# Reading the interface between a helical minibinder and ribosome-binding factor A

The starting design is a 65-residue minibinder that lays two helices against ribosome-binding factor A from Chitinophagia. All structures here are computed, and every effect on binding is an estimate that no experiment has checked.

Target sequence: MEENKRQKQVGQLIAEEMSDIFQKEGINIIEGGMVSISKVMVTPDLLEARVYLSFFKIKNATDLLHKITDRTGEWRKALGSRVKNQLRRIPNLTFYEDDTLDHVEKMNDIFKKIEEERISREALKENTGE

Starting binder: SREARKQRALRILAEKLEALIAIYEELQKEINAAGGGDKALLAAQNAVIKEFQKLMRQRDEVKRQ

The predicted pose of the binder on its target:
Amino acid sequence: MEENKRQKQVGQLIAEEMSDIFQKEGINIIEGGMVSISKVMVTPDLLEARVYLSFFKIKNATDLLHKITDRTGEWRKALGSRVKNQLRRIPNLTFYEDDTLDHVEKMNDIFKKIEEERISREALKENTGE
Amino acid sequence: SREARKQRALRILAEKLEALIAIYEELQKEINAAGGGDKALLAAQNAVIKEFQKLMRQRDEVKRQ
């Protein structure tokens, strides 16, 4: 679904400010890997902001996502201090991993391989009469 | 082959992303040594973050090929 101009402006503002917040908190580098803000998408009413994170060389991205999410109140408070003169209300923040499409593709690939193996076993069974 | 070219492009991007992490870590050491408030060092580190974001978008594009 396509965002309107105000949603894009607010999303870009939040992405920039959250990136600066992450930098000041020193959380961009974890165990030799890196996390950064990929994009922020806001709802049409501007009350919810979905913050998508990019992970590179992170061993357990799910665990890191949970740790970031556990600090949501802290992030929202810091965001509010930075944008209070630009936004009437500070949106609620929810954090997501920005590789959801890759995950779906991986699951589809796995399912496809399982089906291919099943078909191959059926063909081999017919050839050998077992 | 297309898959071979795709995998080479992904390796090049990974090497660049790893280089950016090393630069980020070095800047962090300098920021810490300066007491955390050096605006030029923070701006340089911010530029590294921006380049990392750009390269991650390029990586996603290559994966879709």

The binder's first helix runs along a target loop containing Asn28 and Ile29, while its second reaches from target Gln23, on a helix, toward target Asp98. Both meet the hydrophobic strand residues Met34 and Phe56 of the target. Each variant is built on and compared with the baseline, meaning the best design so far, and substitutions always refer to the binder.

## The hydrophobic strand surface

What happens when E15D, K29R and F52G are made together? Binder Glu15 and Lys29 have no lasting contact with the target, whereas Phe52 rests on target Met34, Ser36 and Phe56. Predicted binding is weaker, and the binder has no reliable placement. Removing the side chain at position 52 is a plausible cause, especially as glycine also destabilizes helices, but the substitutions are not separated here.

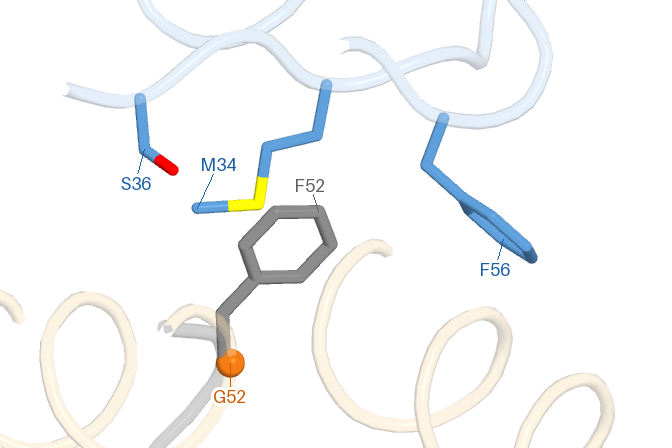
F52G overlaid on the baseline pose near target Met34, Ser36 and Phe56, with the old side chain gray, the new one orange and target residues blue. Only one of the repeated predictions is pictured each time, with dashes for its possible hydrogen bonds; the text goes by what most predictions agree on, which may be fewer bonds.

Can F52L alone, which puts leucine in place of the aromatic ring, serve the same patch of target Met34, Ser36 and Phe56? The modelled interface deteriorates, leaving the binding position uncertain. In these surroundings, leucine may not fill the space the ring occupies.

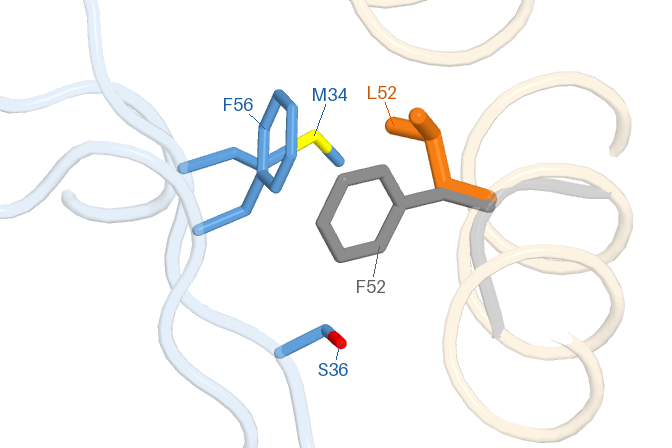
F52L on the baseline pose, beside target Met34, Ser36 and Phe56.

How does M56L fare, given that binder Met56 lies against target Phe56? Predicted affinity falls, and no dependable arrangement emerges. Both side chains are hydrophobic, so the difference may be shape: methionine is unbranched and can bend around a surface more freely.

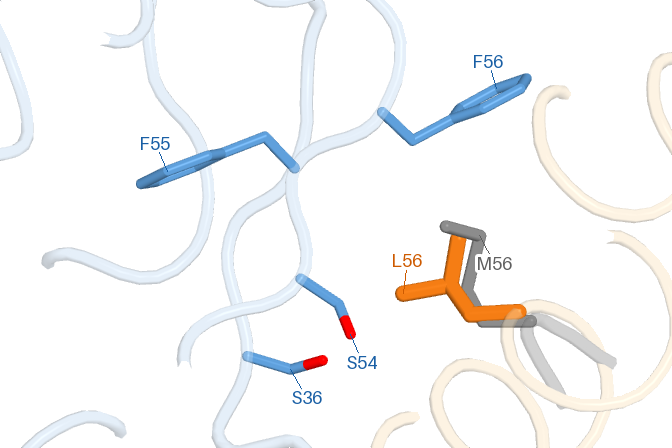
M56L on the baseline pose, with target Ser54, Phe55 and Phe56.

## The polar rim and the adjoining packing

What do L17V, Q45N and N46E do in combination? Binder Leu17 touches target Phe56, binder Gln45 hydrogen-bonds to target Gln23, and binder Asn46 bonds to target Asp20 and Gln23. The variant is predicted to bind more weakly, and its contacts cannot be assigned. The shortened side chains may fall short of their partners, and the new glutamate may repel target Asp20.

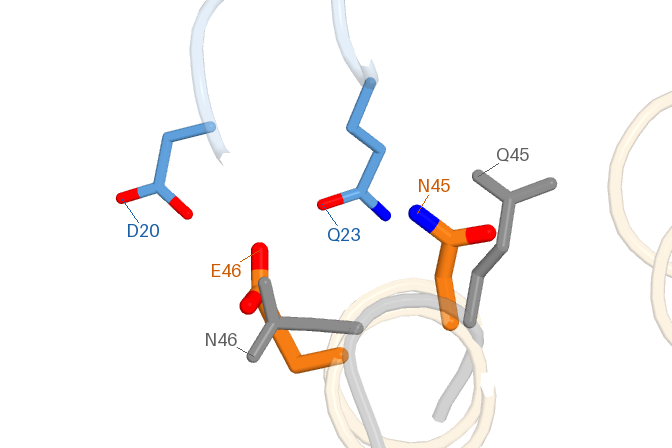
N46E and Q45N on the baseline pose, facing target Asp20 and Gln23.

What if I21W, Y24N and M56Y redistribute the bulk? Binder Ile21 nestles among target Ile29, Gly33, Met34 and Phe56; binder Tyr24 hydrogen-bonds to target Asn28 and touches Ile29 and Met34; binder Met56 meets target Phe56. Together these are predicted to impair binding, with no clear docking position. The larger rings could crowd the surface while asparagine leaves part of the loop uncovered.

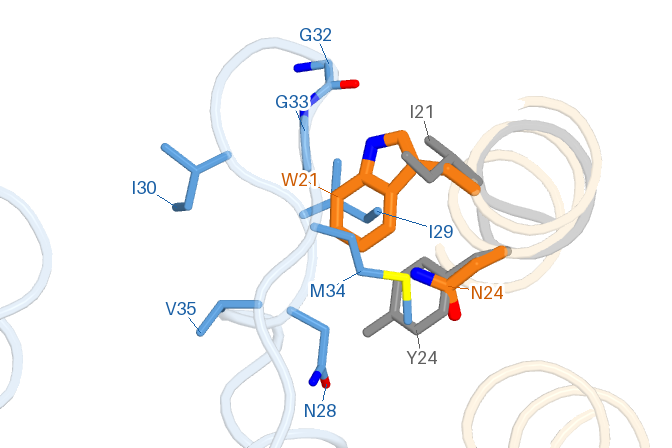
I21W and Y24N on the baseline pose, near target Asn28, Ile29 and Met34.

How does the second helix respond to L42H, Q53V and M56T? Binder Leu42 makes a backbone hydrogen bond to target Gln23, binder Gln53 bonds to the backbone of target Ile37, and binder Met56 contacts target Phe56. Predicted binding is weaker and the pose is unresolved. Valine cannot replace glutamine's side-chain bond, and both valine and threonine branch close to the backbone, which may strain the helix.

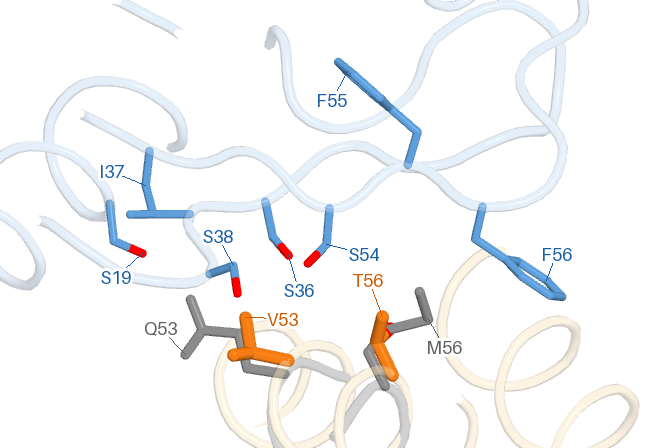
M56T and Q53V on the baseline pose, near target Ile37, Ser54 and Phe56.

What follows from E18R, F52Y and Q53M? Binder Glu18 touches target Phe56 and forms a salt bridge with target Lys57, while binder Phe52 covers the strand surface and Gln53 bonds to target Ile37. Predicted affinity falls, without a trustworthy model of the complex. Placing a positive charge beside a lysine is one possible reason, as are a buried tyrosine hydroxyl and the loss of glutamine's bond.

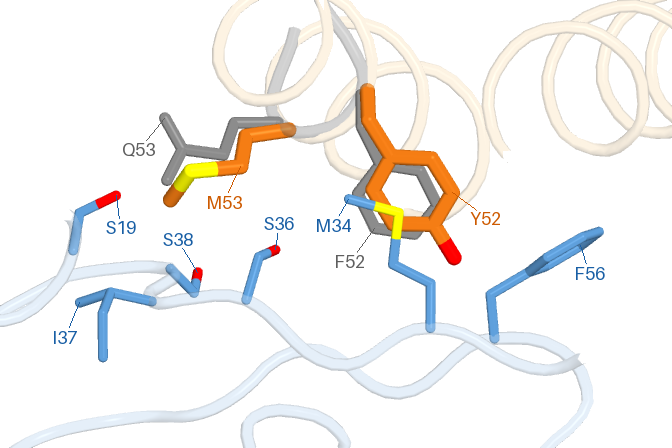
F52Y and Q53M on the baseline pose, beside target Met34, Ser36, Ile37 and Phe56.

Does E18W suit the spot where binder Glu18 meets target Phe56 and Lys57? The modelled interface deteriorates, and the binder's position becomes unclear. Tryptophan gives up the salt bridge and may be too bulky to gain useful packing in return. The starting design remains the baseline.

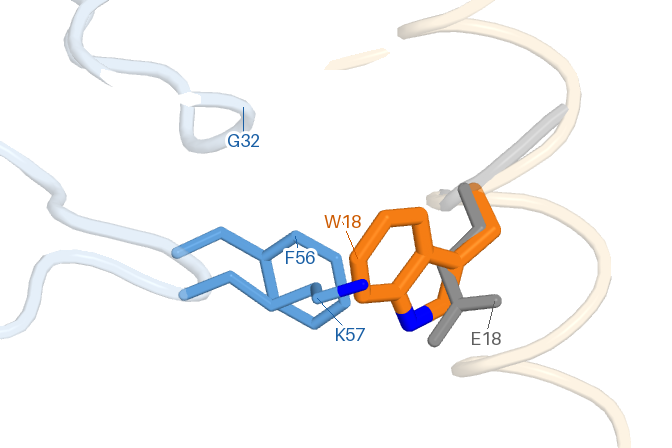
E18W on the baseline pose, with target Gly32, Phe56 and Lys57.

## Around target Phe56, Ser54 and Gln23

What comes of combining L17M, F52L and D60N? Binder Leu17 touches target Phe56, binder Phe52 spans target Met34, Ser36 and Phe56, and binder Asp60 sits near the similarly charged target Asp98. Predicted binding is much stronger, and this variant becomes the baseline.

The binder shifts, with its Met17 against target Phe56, its Leu52 against target Ile29 and Met34, and its Asn60 hydrogen-bonded to target Ser54. Binder Ile49 now reaches target Asn28 and Ile29, and binder Met56 reaches target Met34. In exchange, binder Ile21 leaves target Met34 and binder Tyr24 leaves target Asn28.

Trading charge repulsion for a hydrogen bond is an attractive explanation, although no single substitution can take the credit. Since F52L alone is predicted to impair binding, leucine either suits the shifted pose or is carried by its companions.

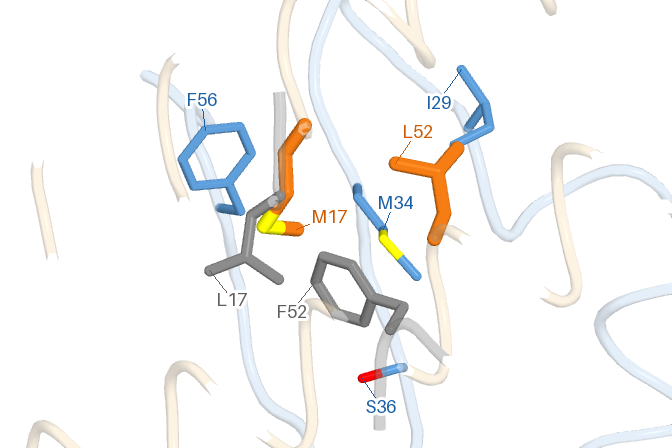
F52L and L17M with target Ile29, Met34, Ser36 and Phe56.

How does this baseline take E18R and I21S? Binder Glu18 lies against target Phe56 and Lys57, and binder Ile21 against target Ile29, Gly33 and Phe56. Predicted affinity falls sharply, and no convincing pose remains. Serine probably leaves a hydrophobic space unfilled, while arginine may again repel the target's lysine.

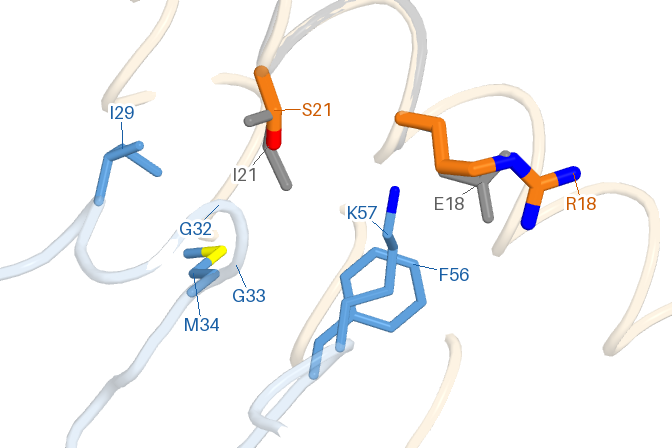
I21S and E18R on the baseline pose, near target Ile29, Gly33, Phe56 and Lys57.

Can N46Y supply a different polar partner where binder Asn46 hydrogen-bonds to target Gln23? This substitution is predicted to impair binding severely, leaving the binder without a settled position. Tyrosine carries its hydroxyl much farther from the backbone, so the site appears to need asparagine's compact geometry.

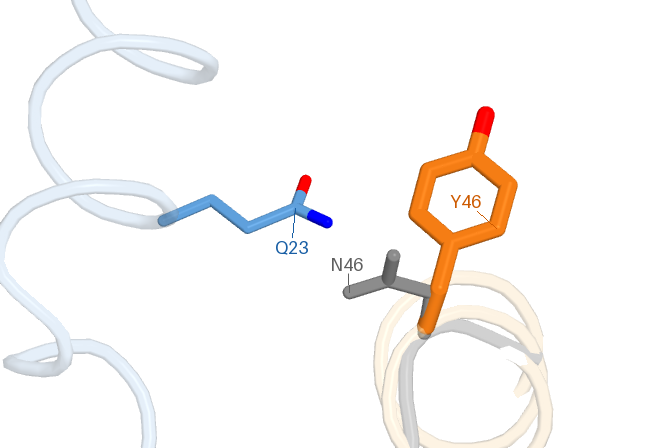
N46Y on the baseline pose, facing target Gln23.

What about M17R, Y24F and N60I? Binder Met17 touches target Phe56, binder Tyr24 touches target Ile29, and binder Asn60 bonds to target Ser54. The modelled interface deteriorates greatly, and new contacts cannot be read with confidence. Isoleucine cannot keep asparagine's side-chain bond, and arginine brings charge to a hydrophobic contact; either could contribute, as could the missing tyrosine hydroxyl.

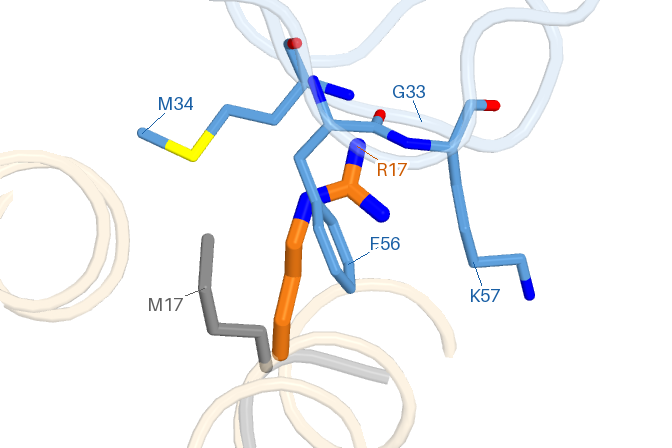
M17R on the baseline pose, near target Met34, Phe56 and Lys57.

What does M56Q, a polar replacement of similar length, do where binder Met56 touches target Met34, Ser54 and Phe56? The variant is predicted to bind far more weakly. Glutamine keeps the contact with target Ser54 but loses both hydrophobic partners. Taken with M56L, this suggests that the position needs a side chain that is both flexible and nonpolar.

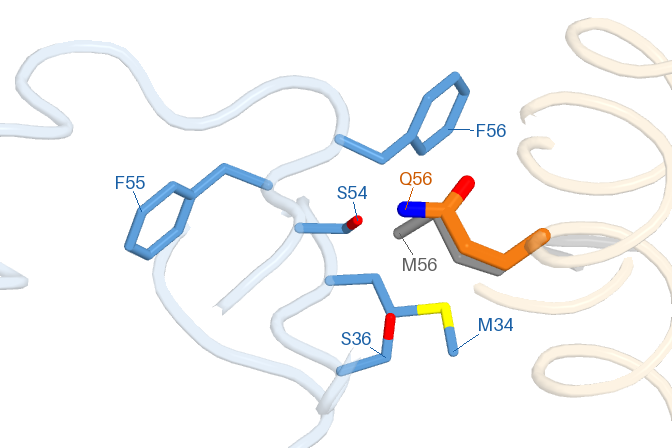
M56Q with target Met34, Ser54 and Phe56.

## The target loop and the neighbouring strands

Does moving a branch point matter, as I49L does where binder Ile49 meets target Gln23, Asn28 and Ile29? Predicted affinity rises, and the substitution joins the baseline. Leucine keeps the same partners, so its own contacts do not explain the gain. A small settling against the loop may be responsible: binder Ile21 now touches target Gly32, and binder Glu25 touches target Ile29 and bonds to the backbone of Gly32, although binder Leu52 loses target Ile29.

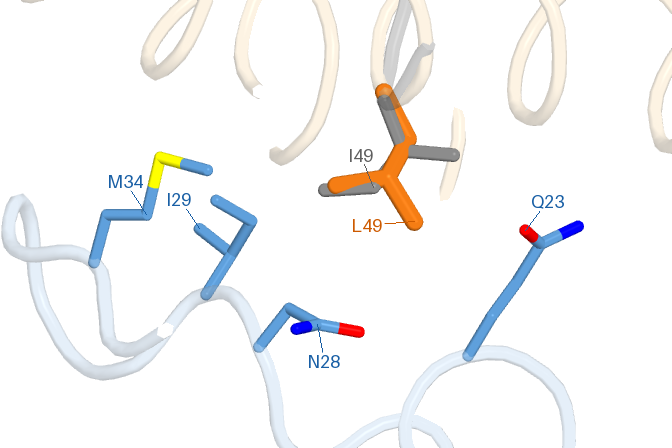
I49L with target Gln23, Asn28, Ile29 and Met34, the earlier binder overlaid on the new pose.

Would an aromatic ring, introduced by R59Y, suit the place where binder Arg59 leans on target Phe56? Predicted binding is weaker. Tyrosine still touches that ring, but a salt bridge between binder Lys63 and target Asp99 disappears. The cost may therefore lie away from the substituted residue.

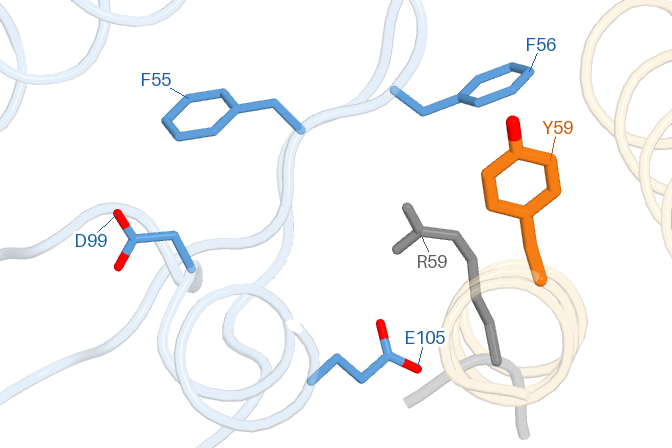
R59Y with target Phe55, Phe56, Asp99 and Glu105.

How do I21F, Q53V and R59M fare together? Binder Ile21 fits against target Ile29, Gly32, Gly33 and Phe56, binder Gln53 now touches target Met34, and binder Arg59 touches target Phe56. Predicted affinity falls steeply, with no reliable docking. Position 21 may favor a medium-sized hydrophobic residue, which would also fit the tryptophan and serine variants, though each carries other substitutions.

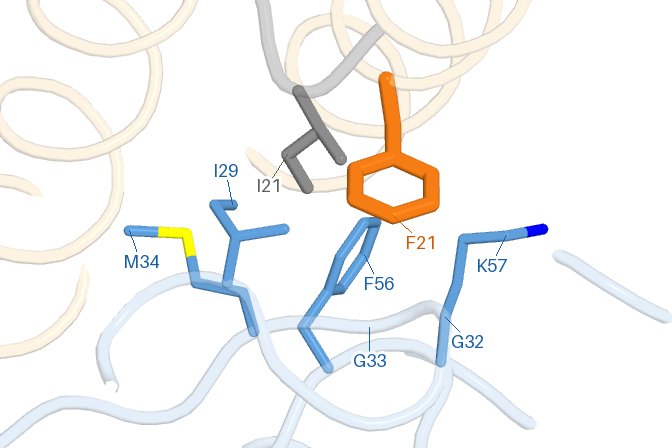
I21F with target Ile29, Gly32, Gly33 and Phe56.

What does M56Y do on its own, in the space binder Met56 occupies among target Met34, Ser54 and Phe56? The modelled interface deteriorates badly, and the pose becomes uncertain. A rigid ring probably cannot follow methionine's path, in keeping with a need for flexibility as well as hydrophobicity.

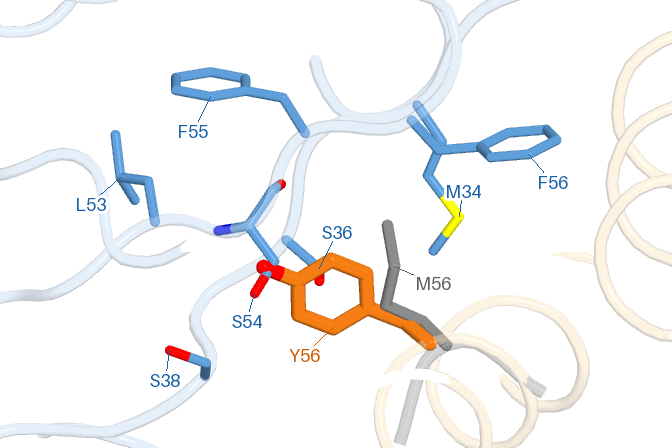
M56Y on the baseline pose, among target Met34, Ser36, Ser54 and Phe56.

What results from pairing E15D with L49W? Binder Glu15 has no steady partner, while binder Leu49 touches target Gln23, Asn28 and Ile29. The variant is predicted to bind more tightly, and both substitutions are kept. Binder Trp49 retains those contacts, extends to target Met34 and hydrogen-bonds to target Gln23. Hydrogen bonds also form from binder Tyr24 to target Asn28 and from binder Gln53 to target Ser19.

Tryptophan's broad ring and NH group plausibly suit this partly polar site. Binder Asp15 makes no steady contact, but its contribution cannot be excluded. The bridge from binder Lys63 to target Asp99 is lost here too, so that loss can apparently be outweighed.

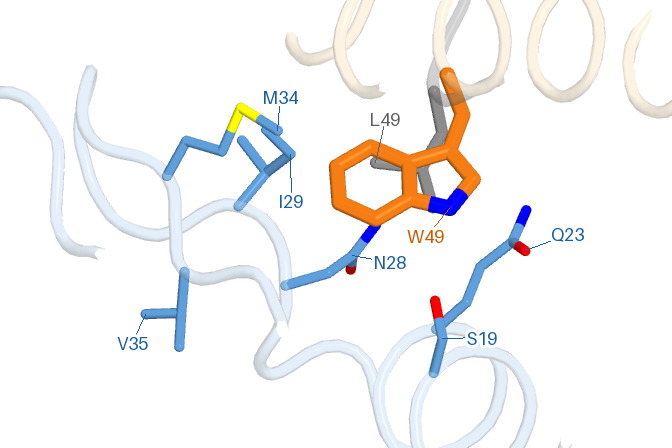
L49W with target Ser19, Gln23, Asn28, Ile29 and Met34.

## The interface as a whole

This variant is the best overall. It differs from the start by E15D, L17M, I49W, F52L and D60N, has a confidently modelled interface, and is predicted to bind far more tightly.

Final binder: SREARKQRALRILADKMEALIAIYEELQKEINAAGGGDKALLAAQNAVWKELQKLMRQRNEVKRQ

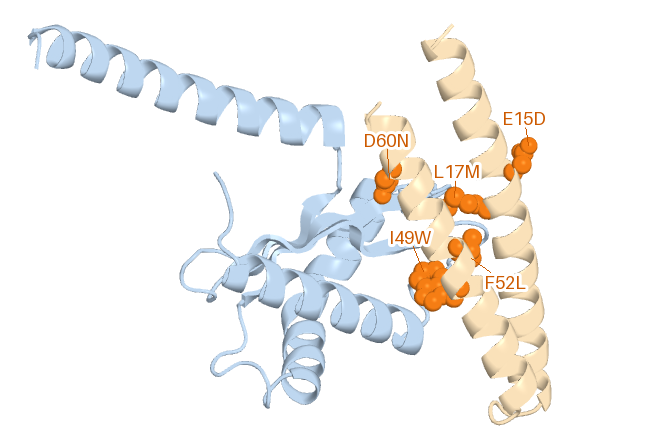
The final complex, with the target pale blue, the binder pale orange and side chains that differ from the start as orange spheres.

The predictions favor a binder that surrounds target Phe56 and covers target Ile29 and Met34 with well-fitted nonpolar surface. Binder Ala14, Met17, Ile21, Leu52 and Met56 provide it, helped by Arg59. The clearest preference is for flexible, hydrophobic methionine at position 56, while position 49 accepts a large ring that can also donate a hydrogen bond.

Around this centre, they favor matched polar partners: binder Asn46 with target Gln23, binder Tyr24 and Glu25 with the target loop, binder Gln53 with target Ser19, and neutral binder Asn60 with target Ser54. Binder Glu18 and Arg64 add salt bridges to target Lys57 and Asp98, respectively.

Single substitutions argue against branched, polar or aromatic replacements at binder position 56, and against bulky aromatics at 18, 46 and 59. With less certainty, the combined substitutions suggest keeping position 21 medium-sized and hydrophobic, retaining a nonpolar side chain at 52, and avoiding like charges beside target Asp20, Lys57 and Asp98.